Side-chain choices in a minibinder against an Anaeromyxobacter STAS domain protein

The starting design was a 64-residue minibinder with three helices, modelled against a STAS domain-containing protein from Anaeromyxobacter. Its first two helices made most of the contact.

Target sequence: MMDVTRGARGELVIRIAGTFDGMAASRLAGWLGEISSDDELVVDFSQVRDCHDLGLAAVACDLAQRGPHLQLRGLTRHQQRMLRYFGLDLEPGELQGEEEALG

Starting binder sequence: MSEEFFEGLRRSIRRSLRSGFDPEELDRQFEAIARFVARRAPEDAEEFRRLRREFLALRRRRAQ

The predicted pose of the binder on its target:
């Protein structure tokens, strides 16, 4: 499930919930292709309960190409490590509020 | 690179096959990852190709 809203500062926020699988990754990639590079974009994984590594890896290539107007939120440590492998420059604390639980 | 990284991808492949995910979309995802790996981490390219071959073999078994 993906929900797209405008944040308080006018940024686009894509909230992902439930299972992030290959189909969800395809939908996210489609959104990334439609969103102007001028827009500030936040992709929020905090509501994802089950993340397929292959899907995340596949969309990571698209995410890495957006540059500085992209923020990622709610990633587990495993997901952060995976995205860093693909070259995303993630701050150590982009997990919202603590959830150090792996799984 | 990391054995843990590729083990996570292998696990994800098996889950995708069980869920009935569109095989053409999976192939596009593998291609995108492979292109990136070839540029950024060419030392991992052979391991990733093995992973893709494993996926194709599992997919063939499921289809039969």

On binder helix 1, F5 lay against target M82, Y85 and F86, L9 and S12 met target D53 and L54, and R15 formed a salt bridge with target D50. On helix 2, binder L26 and F30 covered target L54, Q29 hydrogen-bonded to the backbone of target G22, and I33 and F36 rested on target F86.

The structures and the direction of every change in binding came from computation, and none was checked by experiment. Each candidate carried mutations in the binder and was compared with the reference, meaning the best design up to that point.

The first candidate, R40A, left predicted binding about the same. The arginine, at the end of helix 2, had leaned on target G87, while alanine made no lasting contact. That contact apparently contributed little in the starting design, which remained the reference.

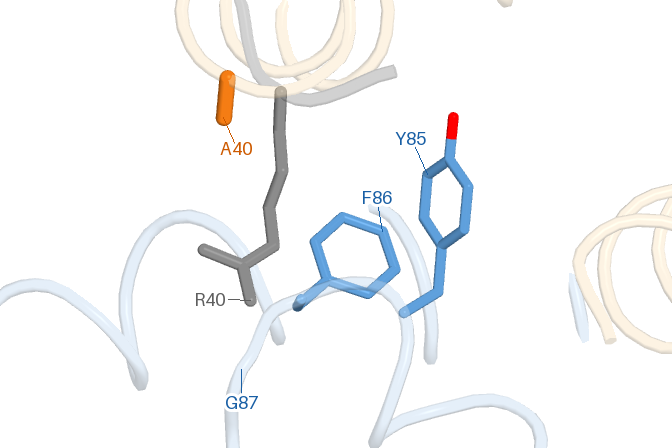
R40A beside target Y85, F86 and G87, with the old side chain in gray, the new one in orange and target residues in blue. The close-ups each come from a single predicted structure, whose polar contacts are dashed; the description keeps to bonds found in a majority of the models.

With L9R in helix 1, predicted binding was weaker, and the mutation was dropped. Leucine had sat against target D53 and L54. The arginine version could not be placed reliably, so a poor match between its charge and the nonpolar target L54 is only a possible explanation.

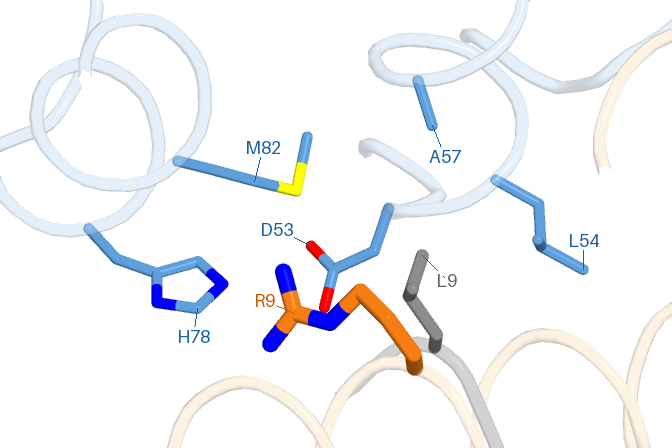
L9R with target D53, L54, A57, H78 and M82.

The F5M candidate was expected to be a stronger binder and became the reference. Methionine kept the contacts with target M82 and Y85 but gave up target F86, and farther along helix 1, binder R15 gained a hydrogen bond to target H52. A flexible nonpolar chain may fit this patch more easily than a rigid ring.

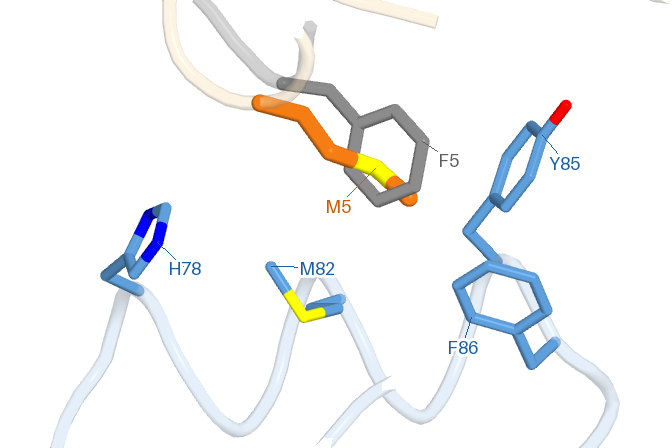
F5M with target H78, M82, Y85 and F86.

F30L, in helix 2, gave stronger predicted binding and was carried forward. Phenylalanine had pressed against target L54, which leucine only grazed. Binder L9 also lost contact with target L54, and binder S12 with target D53. These losses do not explain the gain, although the smaller residue may have eased crowding.

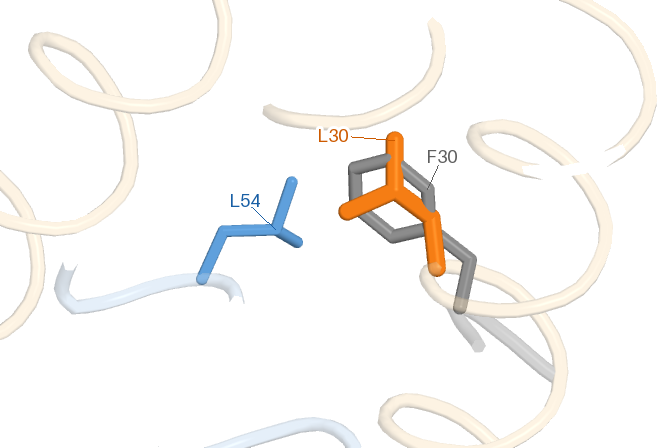
F30L next to target L54.

Combining I33F with A41L made predicted binding much weaker, and neither was kept. Binder I33 had nestled among target A57, A58 and F86, while A41, in the loop after helix 2, had touched target Y85. No dependable arrangement emerged for the mutant. Both mutations added bulk where space may have been tight, but their effects could not be separated.

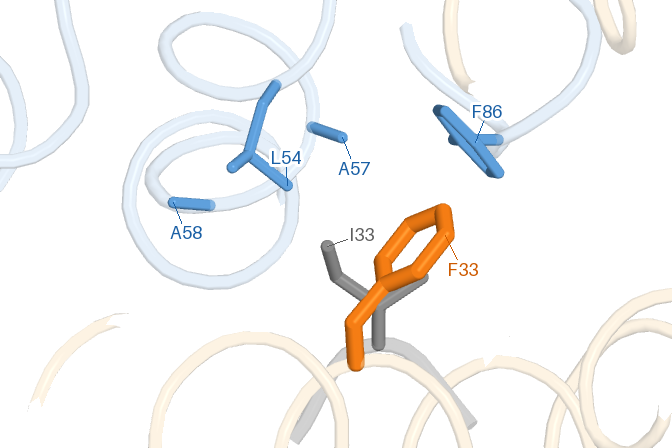
I33F with target L54, A57, A58 and F86.

Predicted binding was essentially unchanged by F21M, so the reference stood. From the loop between the first two helices, either side chain lay against target G22 and M23, suggesting that this spot accepts nonpolar cover without requiring a ring.

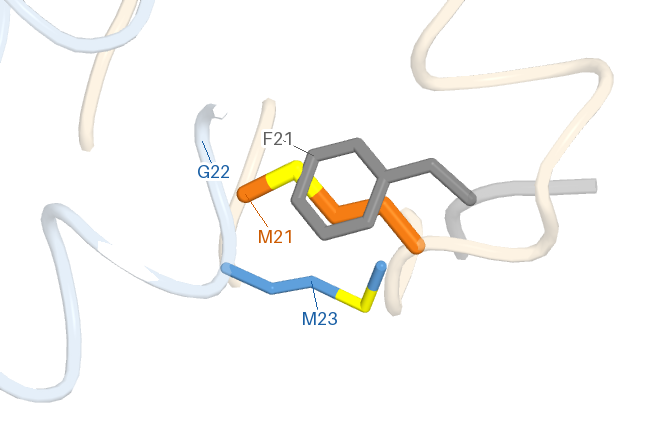
F21M beside target G22 and M23.

The E4W candidate was expected to bind about as well as the reference and was not adopted. This helix 1 glutamate had paired with target R81 at the start, but had no persistent partner in the reference. Tryptophan reached target H78, R81 and M82, and binder M5 picked up target F86, while binder M1 lost target Y85. The gains and the loss may have offset each other.

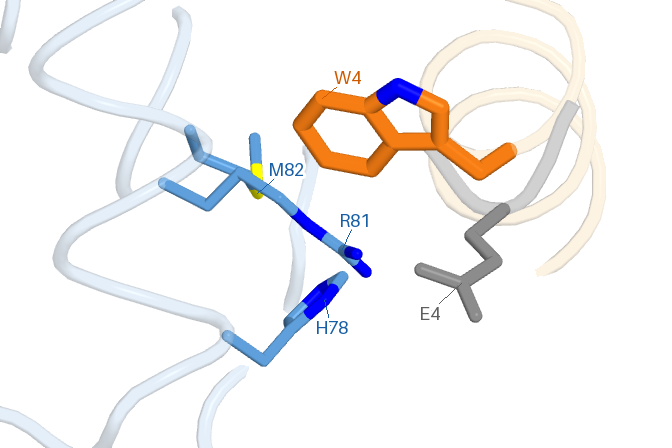
E4W with target H78, R81 and M82.

For S16L, predicted binding was weaker, and serine stayed. Near the end of helix 1, serine had brushed target H52 and L54, and leucine added only glancing contact with target D21 and G22. Among other shifts, binder L9 regained target L54, and binder S12 lost target H52 but hydrogen-bonded to the backbone of target D53. The larger residue perhaps nudged the helix without finding a seat of its own.

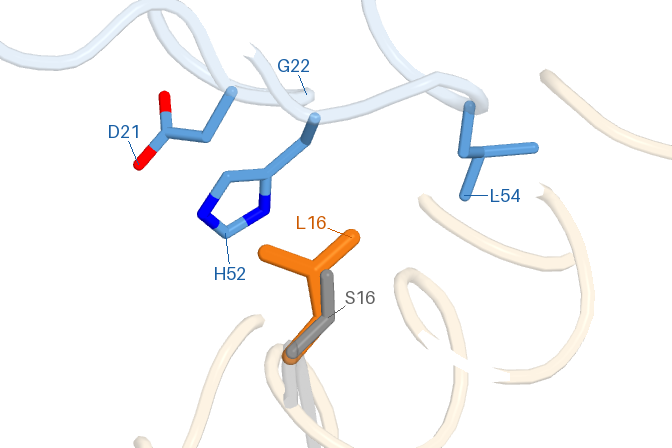
S16L among target D21, G22, H52 and L54.

F36V was expected to make a stronger binder, and it joined the reference. Valine met target C61 and F86 from helix 2, just as phenylalanine had, so the contacts alone do not account for the result. A compact nonpolar group may simply be easier to accommodate there.

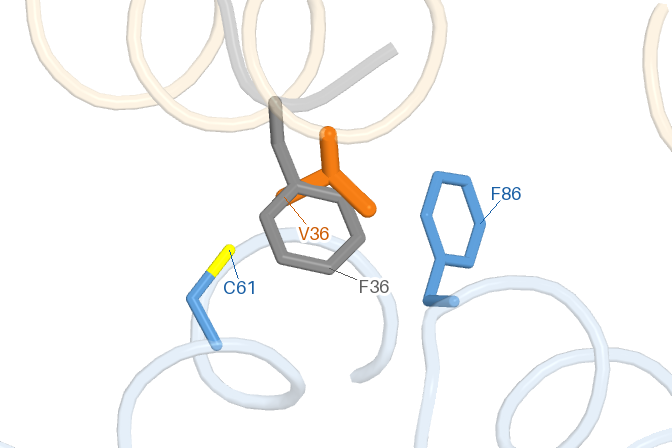
F36V against target C61 and F86.

Together, E25H and L30Q on helix 2 led to weaker predicted binding and were set aside. Histidine preserved the glutamate's hydrogen bond to target S26 and also rested against it, whereas glutamine lost the leucine's faint contact with target L54. A polar amide at a nonpolar position could have been costly, but neither mutation was tested alone.

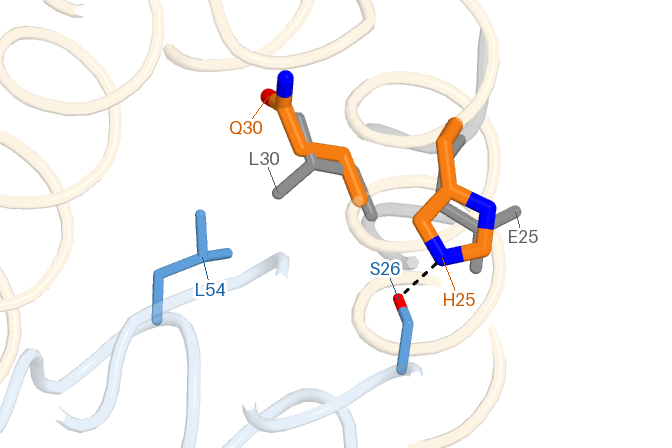
E25H and L30Q with target S26 and L54.

The L26R candidate was expected to be a much weaker binder, and leucine was retained. Arginine still lay against target L54, though binder S12 lost its contact with target H52. The carbon chain of arginine can stand in for leucine, but its charged tip needs water or a polar partner, which this site probably supplied poorly.

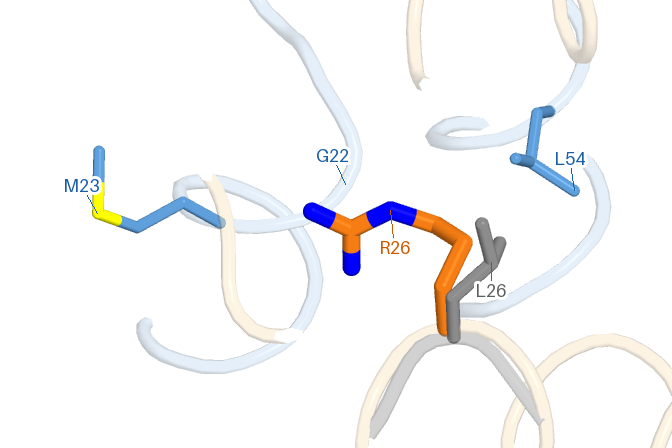
L26R near target G22, M23 and L54.

M5F, a return to the original residue, made predicted binding weaker, so methionine stayed. The ring again touched target F86 as well as M82 and Y85. Methionine had now been favored in two different backgrounds despite its narrower reach, a reminder that an extra contact need not mean a better fit.

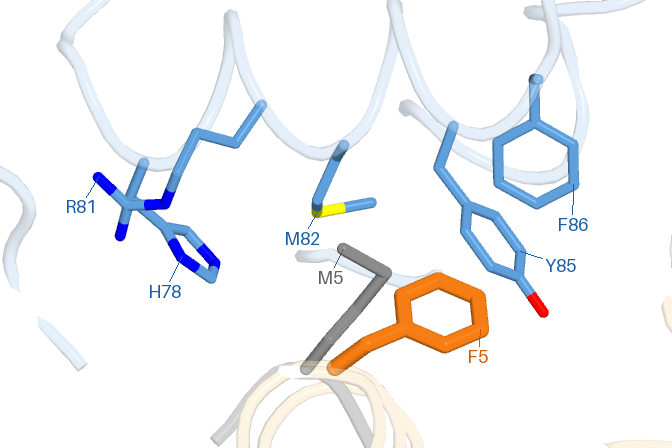
M5F with target H78, R81, M82, Y85 and F86.

With Q29W, predicted binding was much weaker, and the reference was unchanged. From the middle of helix 2, glutamine had hydrogen-bonded to target S26 and the backbone of target G22 while touching target A58. Tryptophan spread over target G22, A25, L54 and A58 but made neither bond. The added nonpolar contact seemingly could not repay that loss.

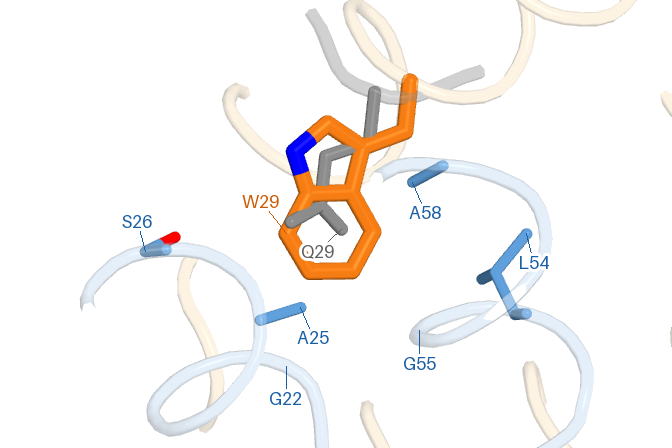
Q29W among target G22, A25, S26, L54 and A58.

At the binder's N terminus, M1I gave weaker predicted binding and was not kept. Isoleucine rested on target Y85 as methionine had, and binder F48 even gained contact with target Y85 and F86. The contacts offer no clear reason for the decline.

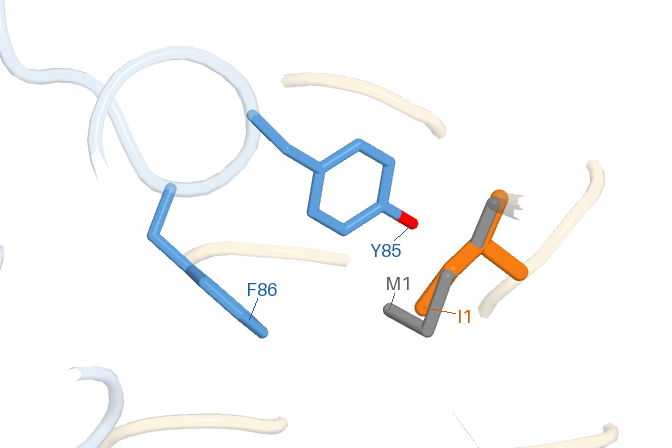
M1I beside target Y85 and F86.

Q29R was expected to produce a much weaker binder and was discarded. Arginine kept a hydrogen bond to target S26 and the contact with target A58, but lost hold of target G22. Both replacements for binder Q29 thus lacked the bond to that glycine's backbone, which points to the size and amide group of glutamine as a particular match for the site.

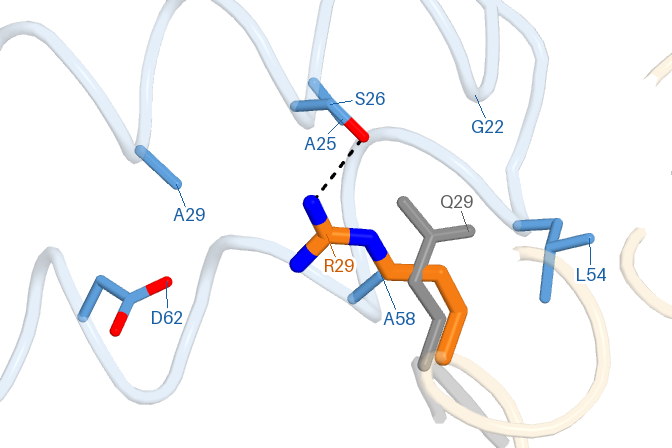
Q29R with target G22, A25, S26, L54 and A58.

The candidate pairing S16A with V37I was expected to be a stronger binder and became the reference. Alanine only skimmed target L54, giving up the serine's light touch on target G22 and H52. On helix 2, isoleucine settled against target Y85 and F86, which valine had scarcely reached. Binder S12 regained target D53, while binder I13 lost target L54. Fuller cover of the aromatic pair is a plausible cause, but the credit belongs to the two mutations jointly.

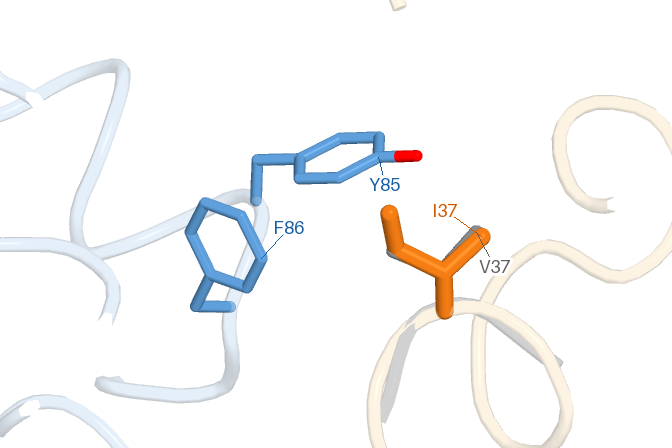
V37I against target Y85 and F86.

When A16Y and V36F were made together, predicted binding was much weaker, and both were rejected. Tyrosine went well beyond the alanine, contacting target G22, H52 and L54 and hydrogen-bonding to the backbone of target G22 and G55. Phenylalanine added target Y85 to the valine's partners. Binder R40, however, lost its bond to the backbone of target Y85 and its contact with target G87. Larger residues had fared worse at each position before, so excess bulk at either or both may have been responsible.

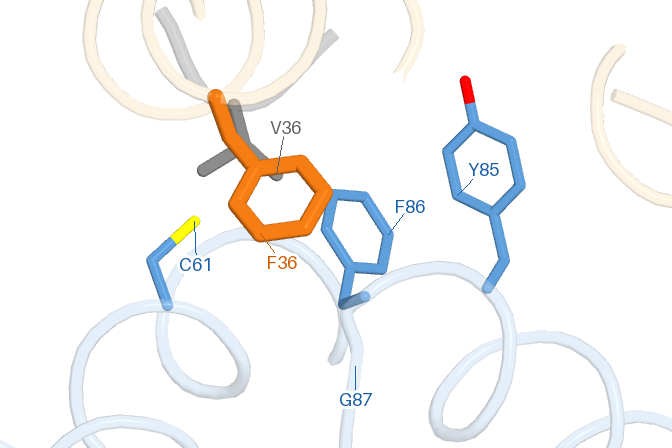
V36F with target C61, Y85, F86 and G87.

R62L, near the end of helix 3, left predicted binding about level, and the reference stood. Neither side chain engaged the target consistently, as suits a position away from the interface. Binder I13 regained target L54 with no evident benefit.

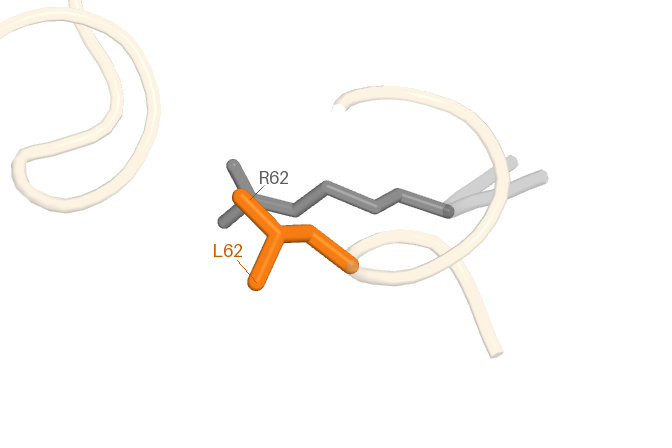
R62L, with no target residue near enough to be drawn.

The M1V candidate was expected to be a weaker binder, and methionine remained. Valine lost the contact with target Y85, although binder I13 picked up target L54. Since isoleucine had kept the tyrosine contact and also fared worse, the position may prefer a long, unbranched side chain.

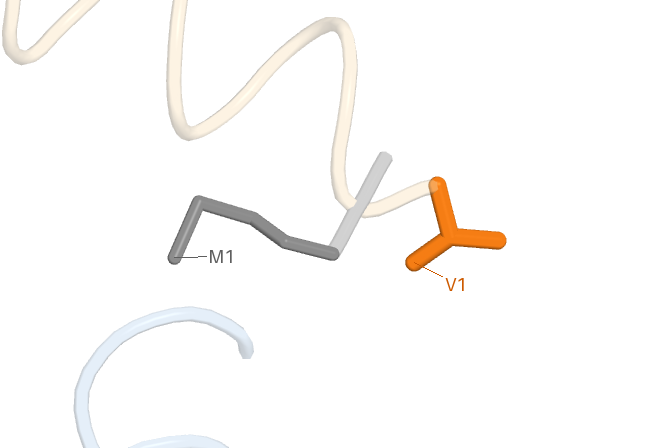
M1V, with the old binder laid onto the new pose and no target residue near enough to be drawn.

The best design overall carried F5M, S16A, F30L, F36V and V37I. It was expected to be a much stronger binder than the starting design, and its interface was modelled with confidence.

Final binder sequence: MSEEMFEGLRRSIRRALRSGFDPEELDRQLEAIARVIARRAPEDAEEFRRLRREFLALRRRRAQ

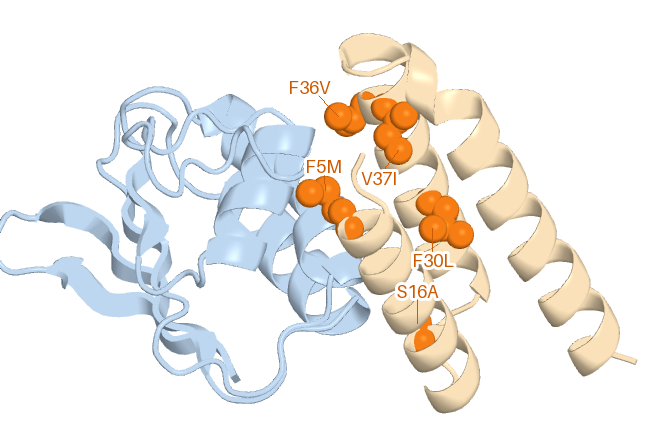
The whole final complex, with the target in pale blue, the binder in pale orange and the side chains that differ from the start as orange spheres.

Against this target, the predictions favor medium and compact nonpolar side chains around the patch formed by target C61, M82, Y85 and F86. On the binder, that means methionine at 1 and 5 and valine at 36, with I33 and I37 completing the surface, though neither isoleucine was tested in isolation. Near target L54, they favor leucine at binder positions 9, 26 and 30 and a small residue at 16.

Among polar contacts, the predictions most clearly favor binder Q29, bonded to target S26 and the backbone of target G22. Binder S12 and R15 held the stretch from target D50 to L54, but were never varied. The changes to avoid are arginine at binder 9 or 26, tryptophan or arginine at 29, branched residues at 1, phenylalanine at 5, 30 or 36, and added bulk at 16 or at 33 and 41 together. The substitutions tried at binder 4, 21, 40 and 62 made little difference. Overall, the predictions favor side chains that fit the available space over larger ones that touch more of the target.